Replacements in a minibinder against a Bacillaceae XRE family transcriptional regulator

The target is an XRE family transcriptional regulator from Bacillaceae.

Target sequence: MAELKDRLRELRKENNFTQQEVAKFLDITESAYGFYEQGRNEPSVQRIKMLAKKYNVSVSYLTGETDEKRNYTSPDSDVNSAFYKYKDLDDEEIEFLDEQLEVFRRIRQNKIDRENRENKK

Starting binder, 70 residues: MSEKKKLLIGLLLGKLQGFDEEIVKEYMKEQMEIYGNEELVQKVYEEYKEMVKDLSKEEAVKKIMELFKN

In silico complex, binder last:
């Protein structure tokens, strides 16, 4: 199971940030940030939310509750916005809808990619 | 939840989100491969087509909710 410390280090390296740069973003010392990546301290909920937004991942991904990096709050095809008046959906039902939507999006993207190749003679 | 309900919900979601019929048909083909039951998927697709002939977006959302709860 992935831990917060491992996810922080991985995301920072993927984005080519130094520990100093991330510390500056959080308005803490470089040493304090280093303790987060060592697992010696945990960031506050507010700092976790700031990091999730900075790296464009969900809080659940960052804390290790899921392996899905994607932020489910998409502005154009968000399942939550289509179903907001029906607040009774549980997490499993929402996950199922999101999975089906991703299948549709992949099929659409494949069609777009195919059409682009046909236009490049 | 039954395979029929899962298939119907997926098809209704595709219509609700504005995916065209070509994309919905490709979705159906993938579902045939996943479930390994072409007869079931084809039957559900025919039911879906009748259902959406006069279905508004709000009615589609309500139908999806009913399928989850029943």
């Amino acid at each position: 199971m992935a831990e917060l410390k491992d996810r922080l280090r991985e995301l920072r390296k993927e984005n080519n940030f130094t520990q100093q740069e991330v510390a500056k973003f959080l308005d803490i010392t470089e040493s304090a940030y280093g303790f987060y990546e060592q697992g010696r301290n945990e960031p506050s909920v507010q700092r976790i939310k700031m990091l999730a937004k900075k790296y464009n991942v969900s809080v659940s991904y960052l804390t290790g509750e899921t392996d899905e990096k994607r932020n489910y709050t998409s502005p154009d095809s968000d399942v939550n916005s289509a179903f907001y008046k029906y607040k009774d959906l549980d997490d499993e039902e929402i996950e199922f809808l999101d999975e089906q939507l991703e299948v549709f999006r992949r099929i659409r993207q494949n069609k777009i990619d195919r059409e682009n190749r046909e236009n490049k003679k | 939840m039954s395979e029929k309900k899962k298939l119907l919900i997926g098809l209704l979601l595709g219509k609700l989100q504005g995916f065209d019929e070509e994309i919905v048909k490709e979705y159906m083909k993938e579902q045939m491969e996943i479930y390994g039951n072409e007869e079931l998927v084809q039957k559900v697709y025919e039911e879906y087509k009748e259902m959406v002939k006069d279905l508004s977006k709000e009615e589609a959302v309500k139908k999806i909710m009913e399928l989850f709860k029943n």

All structures and binding outcomes here are computed predictions, not measurements.

The first mutant changes binder Lys6 to Arg and Gln17 to Tyr in helix 1, and Lys57 to Gln in helix 4. For binding, the combination is predicted to be beneficial. Gln17 reaches only target Leu101, whereas tyrosine also lies against Thr73, Ser74, Ser77, Asp78 and Ala82 and hydrogen bonds to the backbone of Asp78 and Val79. Arg6 stays on target Phe96 and Gln57 makes only glancing contact, so the tyrosine is the likeliest contributor. This mutant becomes the current lead.

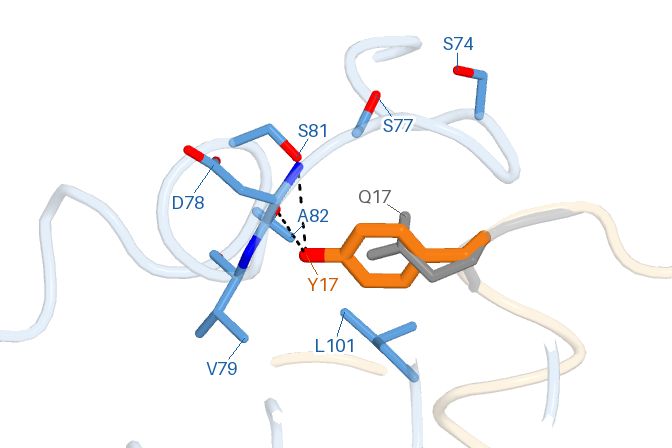
Gln17 to Tyr near target Ser74, Asp78, Val79 and Leu101, with the old side chain gray, the new one orange and target residues blue. Dashes in these pictures mark polar contacts in a single prediction; the description keeps to bonds found in a majority of the models.

Changing Tyr17 to Val and, in helix 4, Lys69 to His renders the binder less sticky in the model. Short, nonpolar valine retains only target Leu101. Histidine trades the lysine's salt bridge to target Glu93 for a hydrogen bond and loses Asp88.

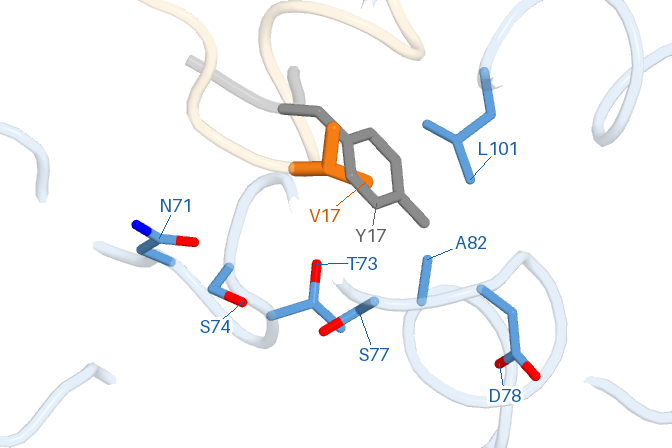
Tyr17 to Val near target Thr73, Ser74, Asp78 and Leu101.

With Leu16 to Phe in helix 1 and Phe19 to Tyr in the following loop, predicted affinity falls below the current lead's. Phe16 still meets target Ala82 and Phe83 but loses a backbone hydrogen bond to Thr73. Tyr19 keeps target Phe104 and Arg108 while releasing Pro75 and Arg105. Either enlargement may disturb the nearby Tyr17, whose contacts rearrange.

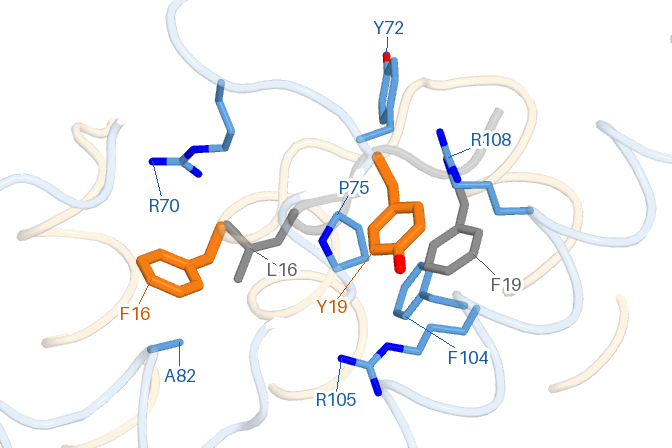
Leu16 to Phe and Phe19 to Tyr near target Pro75, Ala82, Phe104 and Arg108.

A mutant with Leu16 to Thr, Glu22 to Trp in helix 2, and Lys69 to His is expected to bind about as well as the current lead, which stays. Threonine only grazes the target, tryptophan rests on target Lys111 without the glutamate's salt bridge, and histidine bonds to target Asp88 instead of pairing with Glu93. The lost contacts may be dispensable, or offset by a new hydrogen bond from binder Gln57 to the target Thr73 backbone.

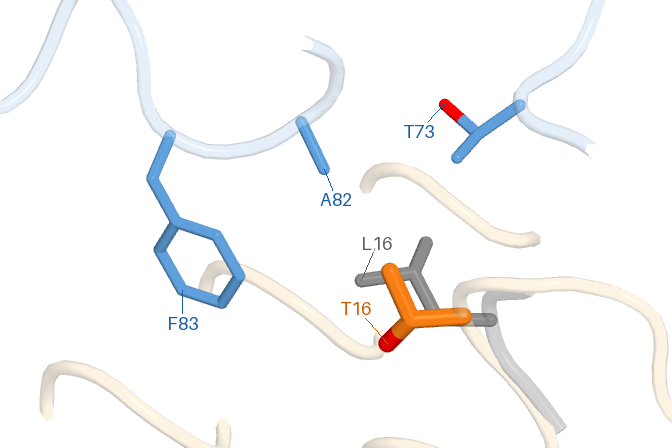
Leu16 to Thr near target Thr73, Ala82 and Phe83.

Ile23 to Glu in helix 2, with Phe68 to Leu in helix 4, is computed to be detrimental. Glutamate keeps target Ile107 and Arg108 and adds a salt bridge to the latter. Leucine, however, scarcely reaches the surface that the phenylalanine covers at target Leu89, Glu93, Phe96 and Leu97, and the binder shifts. The new charge pair apparently cannot make up for the lost packing.

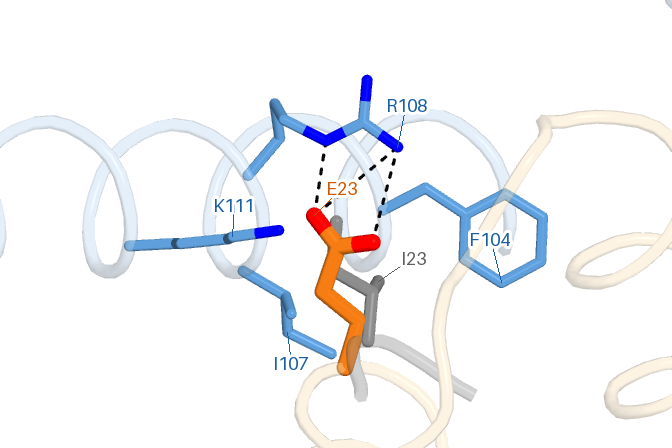
Ile23 to Glu near target Ile107, Arg108 and Lys111.

Leu16 to Ala with Lys69 to Asn makes the modelled binder stickier. Alanine gives up target Ala82 and Phe83, and the neighbouring Tyr17 now reaches Phe83, perhaps because it has more room. Asn69 hydrogen bonds to target Asp88, with no salt bridge to Glu93. Binder Val24 gains target Phe104, and Gln57 bonds to the Thr73 backbone. Both replacements enter the current lead.

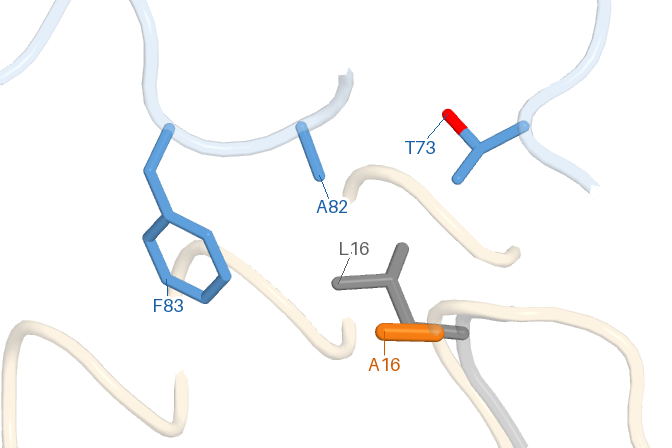
Leu16 to Ala near target Thr73, Ala82 and Phe83.

For Gln31 to Met in helix 2 and Asn69 to Glu, predicted affinity is diminished. Either residue at 31 only brushes target Gln100. Glu69 loses the hydrogen bond to target Asp88 and finds no lasting partner, plausibly because like charges repel.

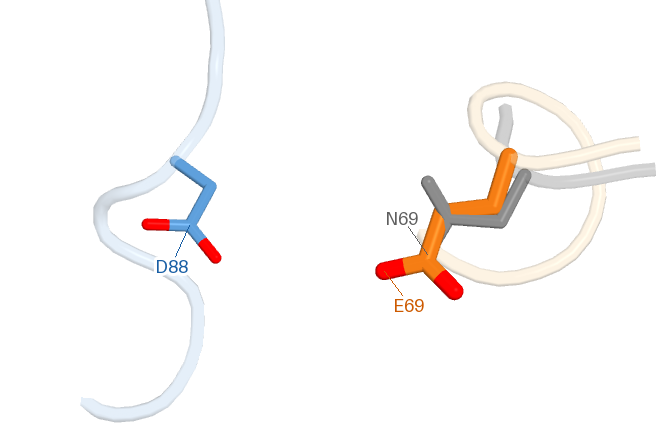
Asn69 to Glu near target Asp88.

Versus the current lead, a mutant with Lys62 to Gly and Met65 to Phe, both in helix 4, is predicted to bind worse. Flexible methionine lies against target Phe83, Tyr86 and Leu89, while the rigid ring exchanges Phe83 for the charged Asp88. Position 62 hardly meets the target in either form, though glycine may destabilize the helix.

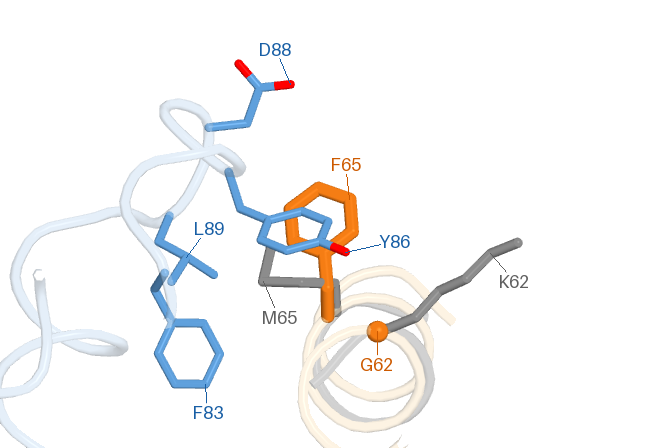
Lys62 to Gly and Met65 to Phe near target Phe83, Tyr86, Asp88 and Leu89.

Arg6 to Met with Tyr17 to Glu is unfavorable for predicted binding. Met6 preserves the contact with target Phe96. Glu17 keeps target Leu101 and forms a salt bridge with Lys85 and a hydrogen bond with Tyr86, but abandons the stretch from Thr73 to Phe83. These polar bonds seem a poor substitute for the ring's broad coverage.

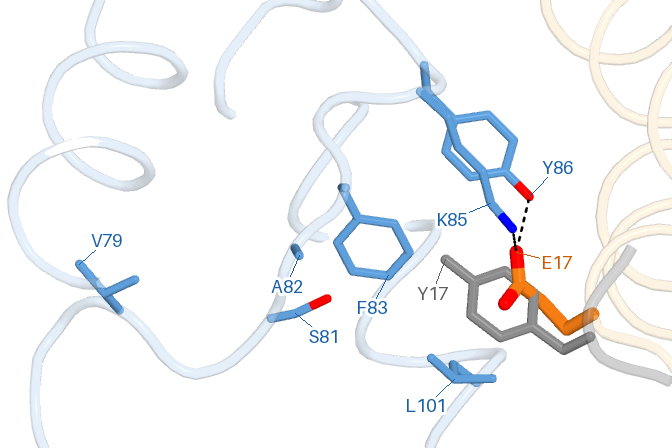
Tyr17 to Glu near target Ala82, Lys85, Tyr86 and Leu101.

Combining Ala16 to Ile, Tyr17 to Phe and Met65 to Lys lowers the binder's expected stickiness. Ile16 makes a backbone hydrogen bond to target Thr73. Phe17 keeps much of the tyrosine's packing but, lacking a hydroxyl, none of its hydrogen bonds. Lys65 pairs with target Asp88 while losing the hydrophobic Phe83 and Leu89. The cost cannot be assigned to one replacement.

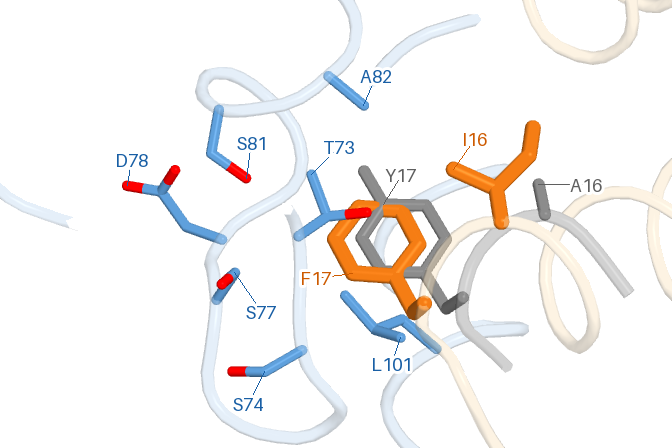
Ala16 to Ile and Tyr17 to Phe near target Thr73, Asp78, Ala82 and Leu101.

With Ile23 to Gln and, in helix 4, Val61 to Tyr, computed affinity drops sharply. Glutamine exchanges target Arg108 for Lys111. Valine sits against target Ala82, Phe83 and Tyr86, whereas the larger tyrosine leaves Tyr86 and extends to Val79. The binder shifts and its Tyr17 loses target Thr73 and Ser74, suggesting crowding.

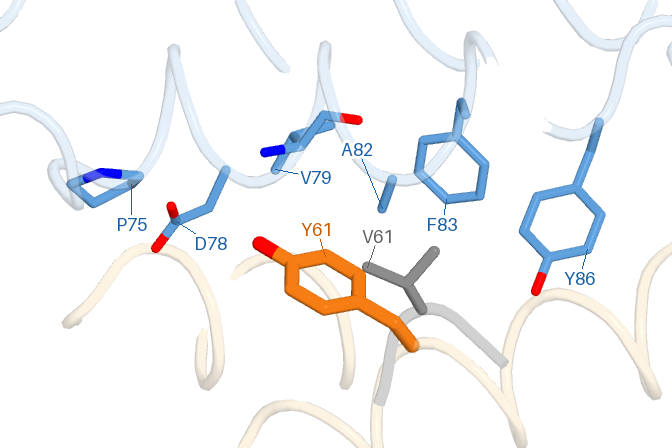
Val61 to Tyr near target Val79, Ala82, Phe83 and Tyr86.

Asp54 to Asn in helix 3, with Val61 to Ala, is predicted to bind better than the current lead. Position 54 has no persistent target contact before or after. Alanine keeps only target Phe83, but binder Tyr17 adds a hydrogen bond to the Ala82 backbone and Phe68 regains Phe96. Less bulk may let the surfaces settle together. Both replacements are carried forward.

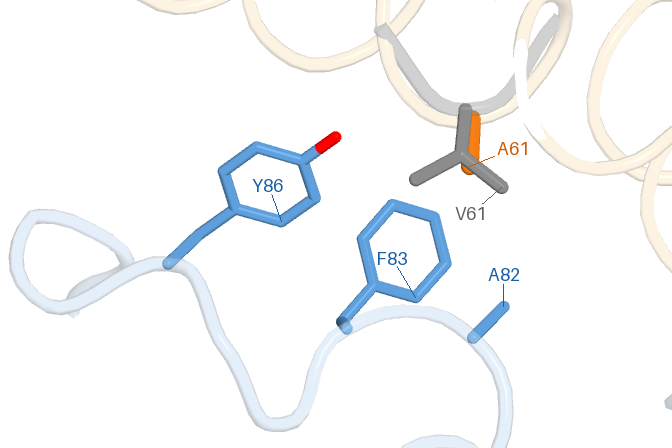
Val61 to Ala near target Ala82, Phe83 and Tyr86.

Tyr17 to Gln with Glu30 to Tyr, in helix 2, is strongly detrimental to modelled binding. Glutamine again reaches only target Leu101. Tyr30 touches target Val103 but forfeits the glutamate's salt bridge to Arg106 and its contact with Ile107, so separate parts of the interface lose support together.

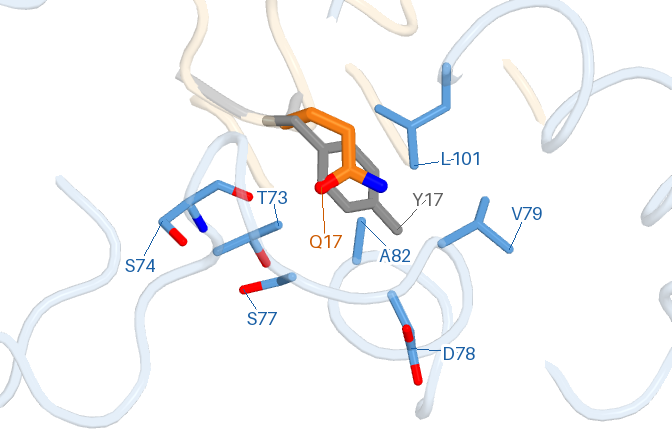
Tyr17 to Gln near target Thr73, Asp78, Ala82 and Leu101.

Tyr17 to Glu with Val52 to Ala, in helix 3, leaves the binder far less sticky in the prediction. Glutamate once more bonds to target Lys85 and Tyr86 at the expense of the tyrosine's packing and backbone bonds. Position 52 stays off the interface, which points to the missing tyrosine, although an effect on the binder's fold is possible.

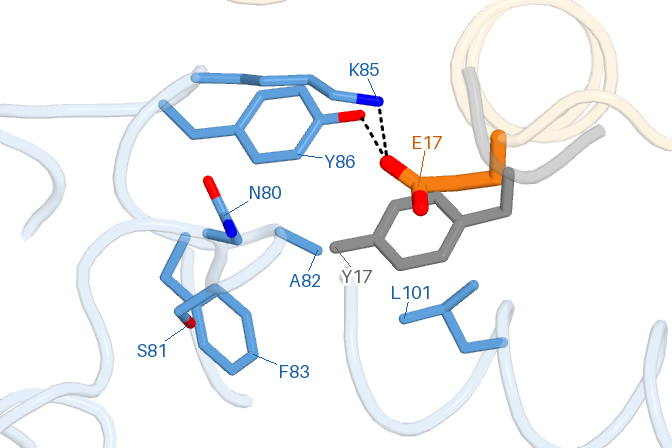
Tyr17 to Glu near target Phe83, Lys85, Tyr86 and Leu101.

For Ala16 to Ile and Asp20 to Gly, in the loop after helix 1, expected affinity declines. Isoleucine only skims target Thr73, Ala82 and Phe83, while binder Tyr17 loses Phe83 and Gln57 loses Thr73, consistent with crowding. Glycine drops a marginal contact with target Lys111 and may loosen the loop.

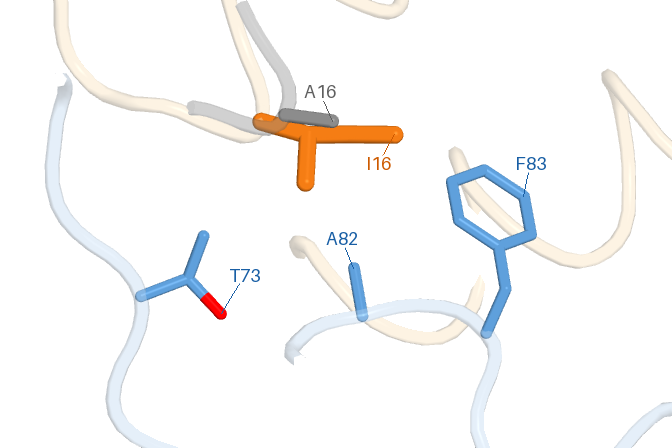
Ala16 to Ile near target Thr73, Ala82 and Phe83.

A mutant with Gly14 to Phe in helix 1, Val24 to Leu in helix 2 and Gln57 to Tyr is predicted to bind far worse than the current lead. Phe14 gains target Phe104 as position 24 loses it. Tyr57 meets target Asn56 instead of bonding to the Thr73 backbone. Binder Tyr17 also loses target Ser74 and Asp78, so the added bulk may disturb the fit.

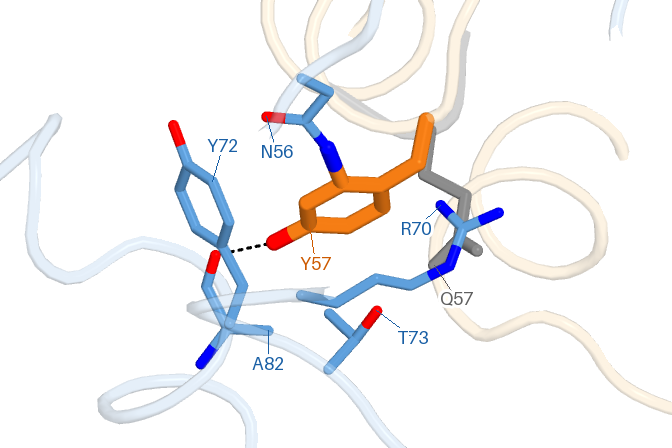
Gln57 to Tyr near target Asn56, Tyr72 and Thr73.

The best design overall carries Lys6 to Arg, Leu16 to Ala, Gln17 to Tyr, Asp54 to Asn, Lys57 to Gln, Val61 to Ala and Lys69 to Asn. It is predicted to bind far better than the starting binder, with a confidently modelled interface.

Final sequence: MSEKKRLLIGLLLGKAYGFDEEIVKEYMKEQMEIYGNEELVQKVYEEYKEMVKNLSQEEAAKKIMELFNN

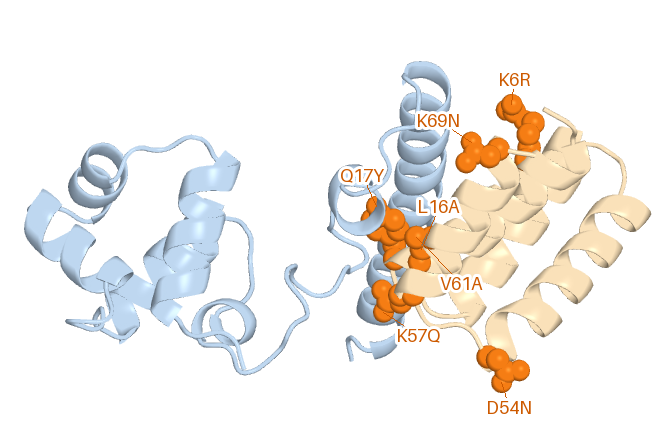
The final complex, with the target pale blue, the binder pale orange and side chains that differ from the start as orange spheres.

Although no replacement is tested alone, the predictions most consistently favor tyrosine at binder position 17, where it packs along the target from Thr73 to Phe83, touches Leu101 and hydrogen bonds to the backbone. Small residues at 16 and 61 appear to support it. The target's hydrophobic surface is covered by binder Met1, Arg6 and Ile9 at Phe96, Leu13 at Leu97 and Leu101, Phe19 and Tyr27 at Phe104, Ile23 at Ile107, and Met65 and Phe68 around Leu89. At the edges, the favored design places Gln57 and Asn69 against target Thr73 and Asp88, and Glu30 against Arg106. The predictions argue against replacing Tyr17, adding bulk at 14 or 61, placing isoleucine or phenylalanine at 16, putting an acid beside target Asp88, and trading hydrophobic or aromatic packing for a salt bridge.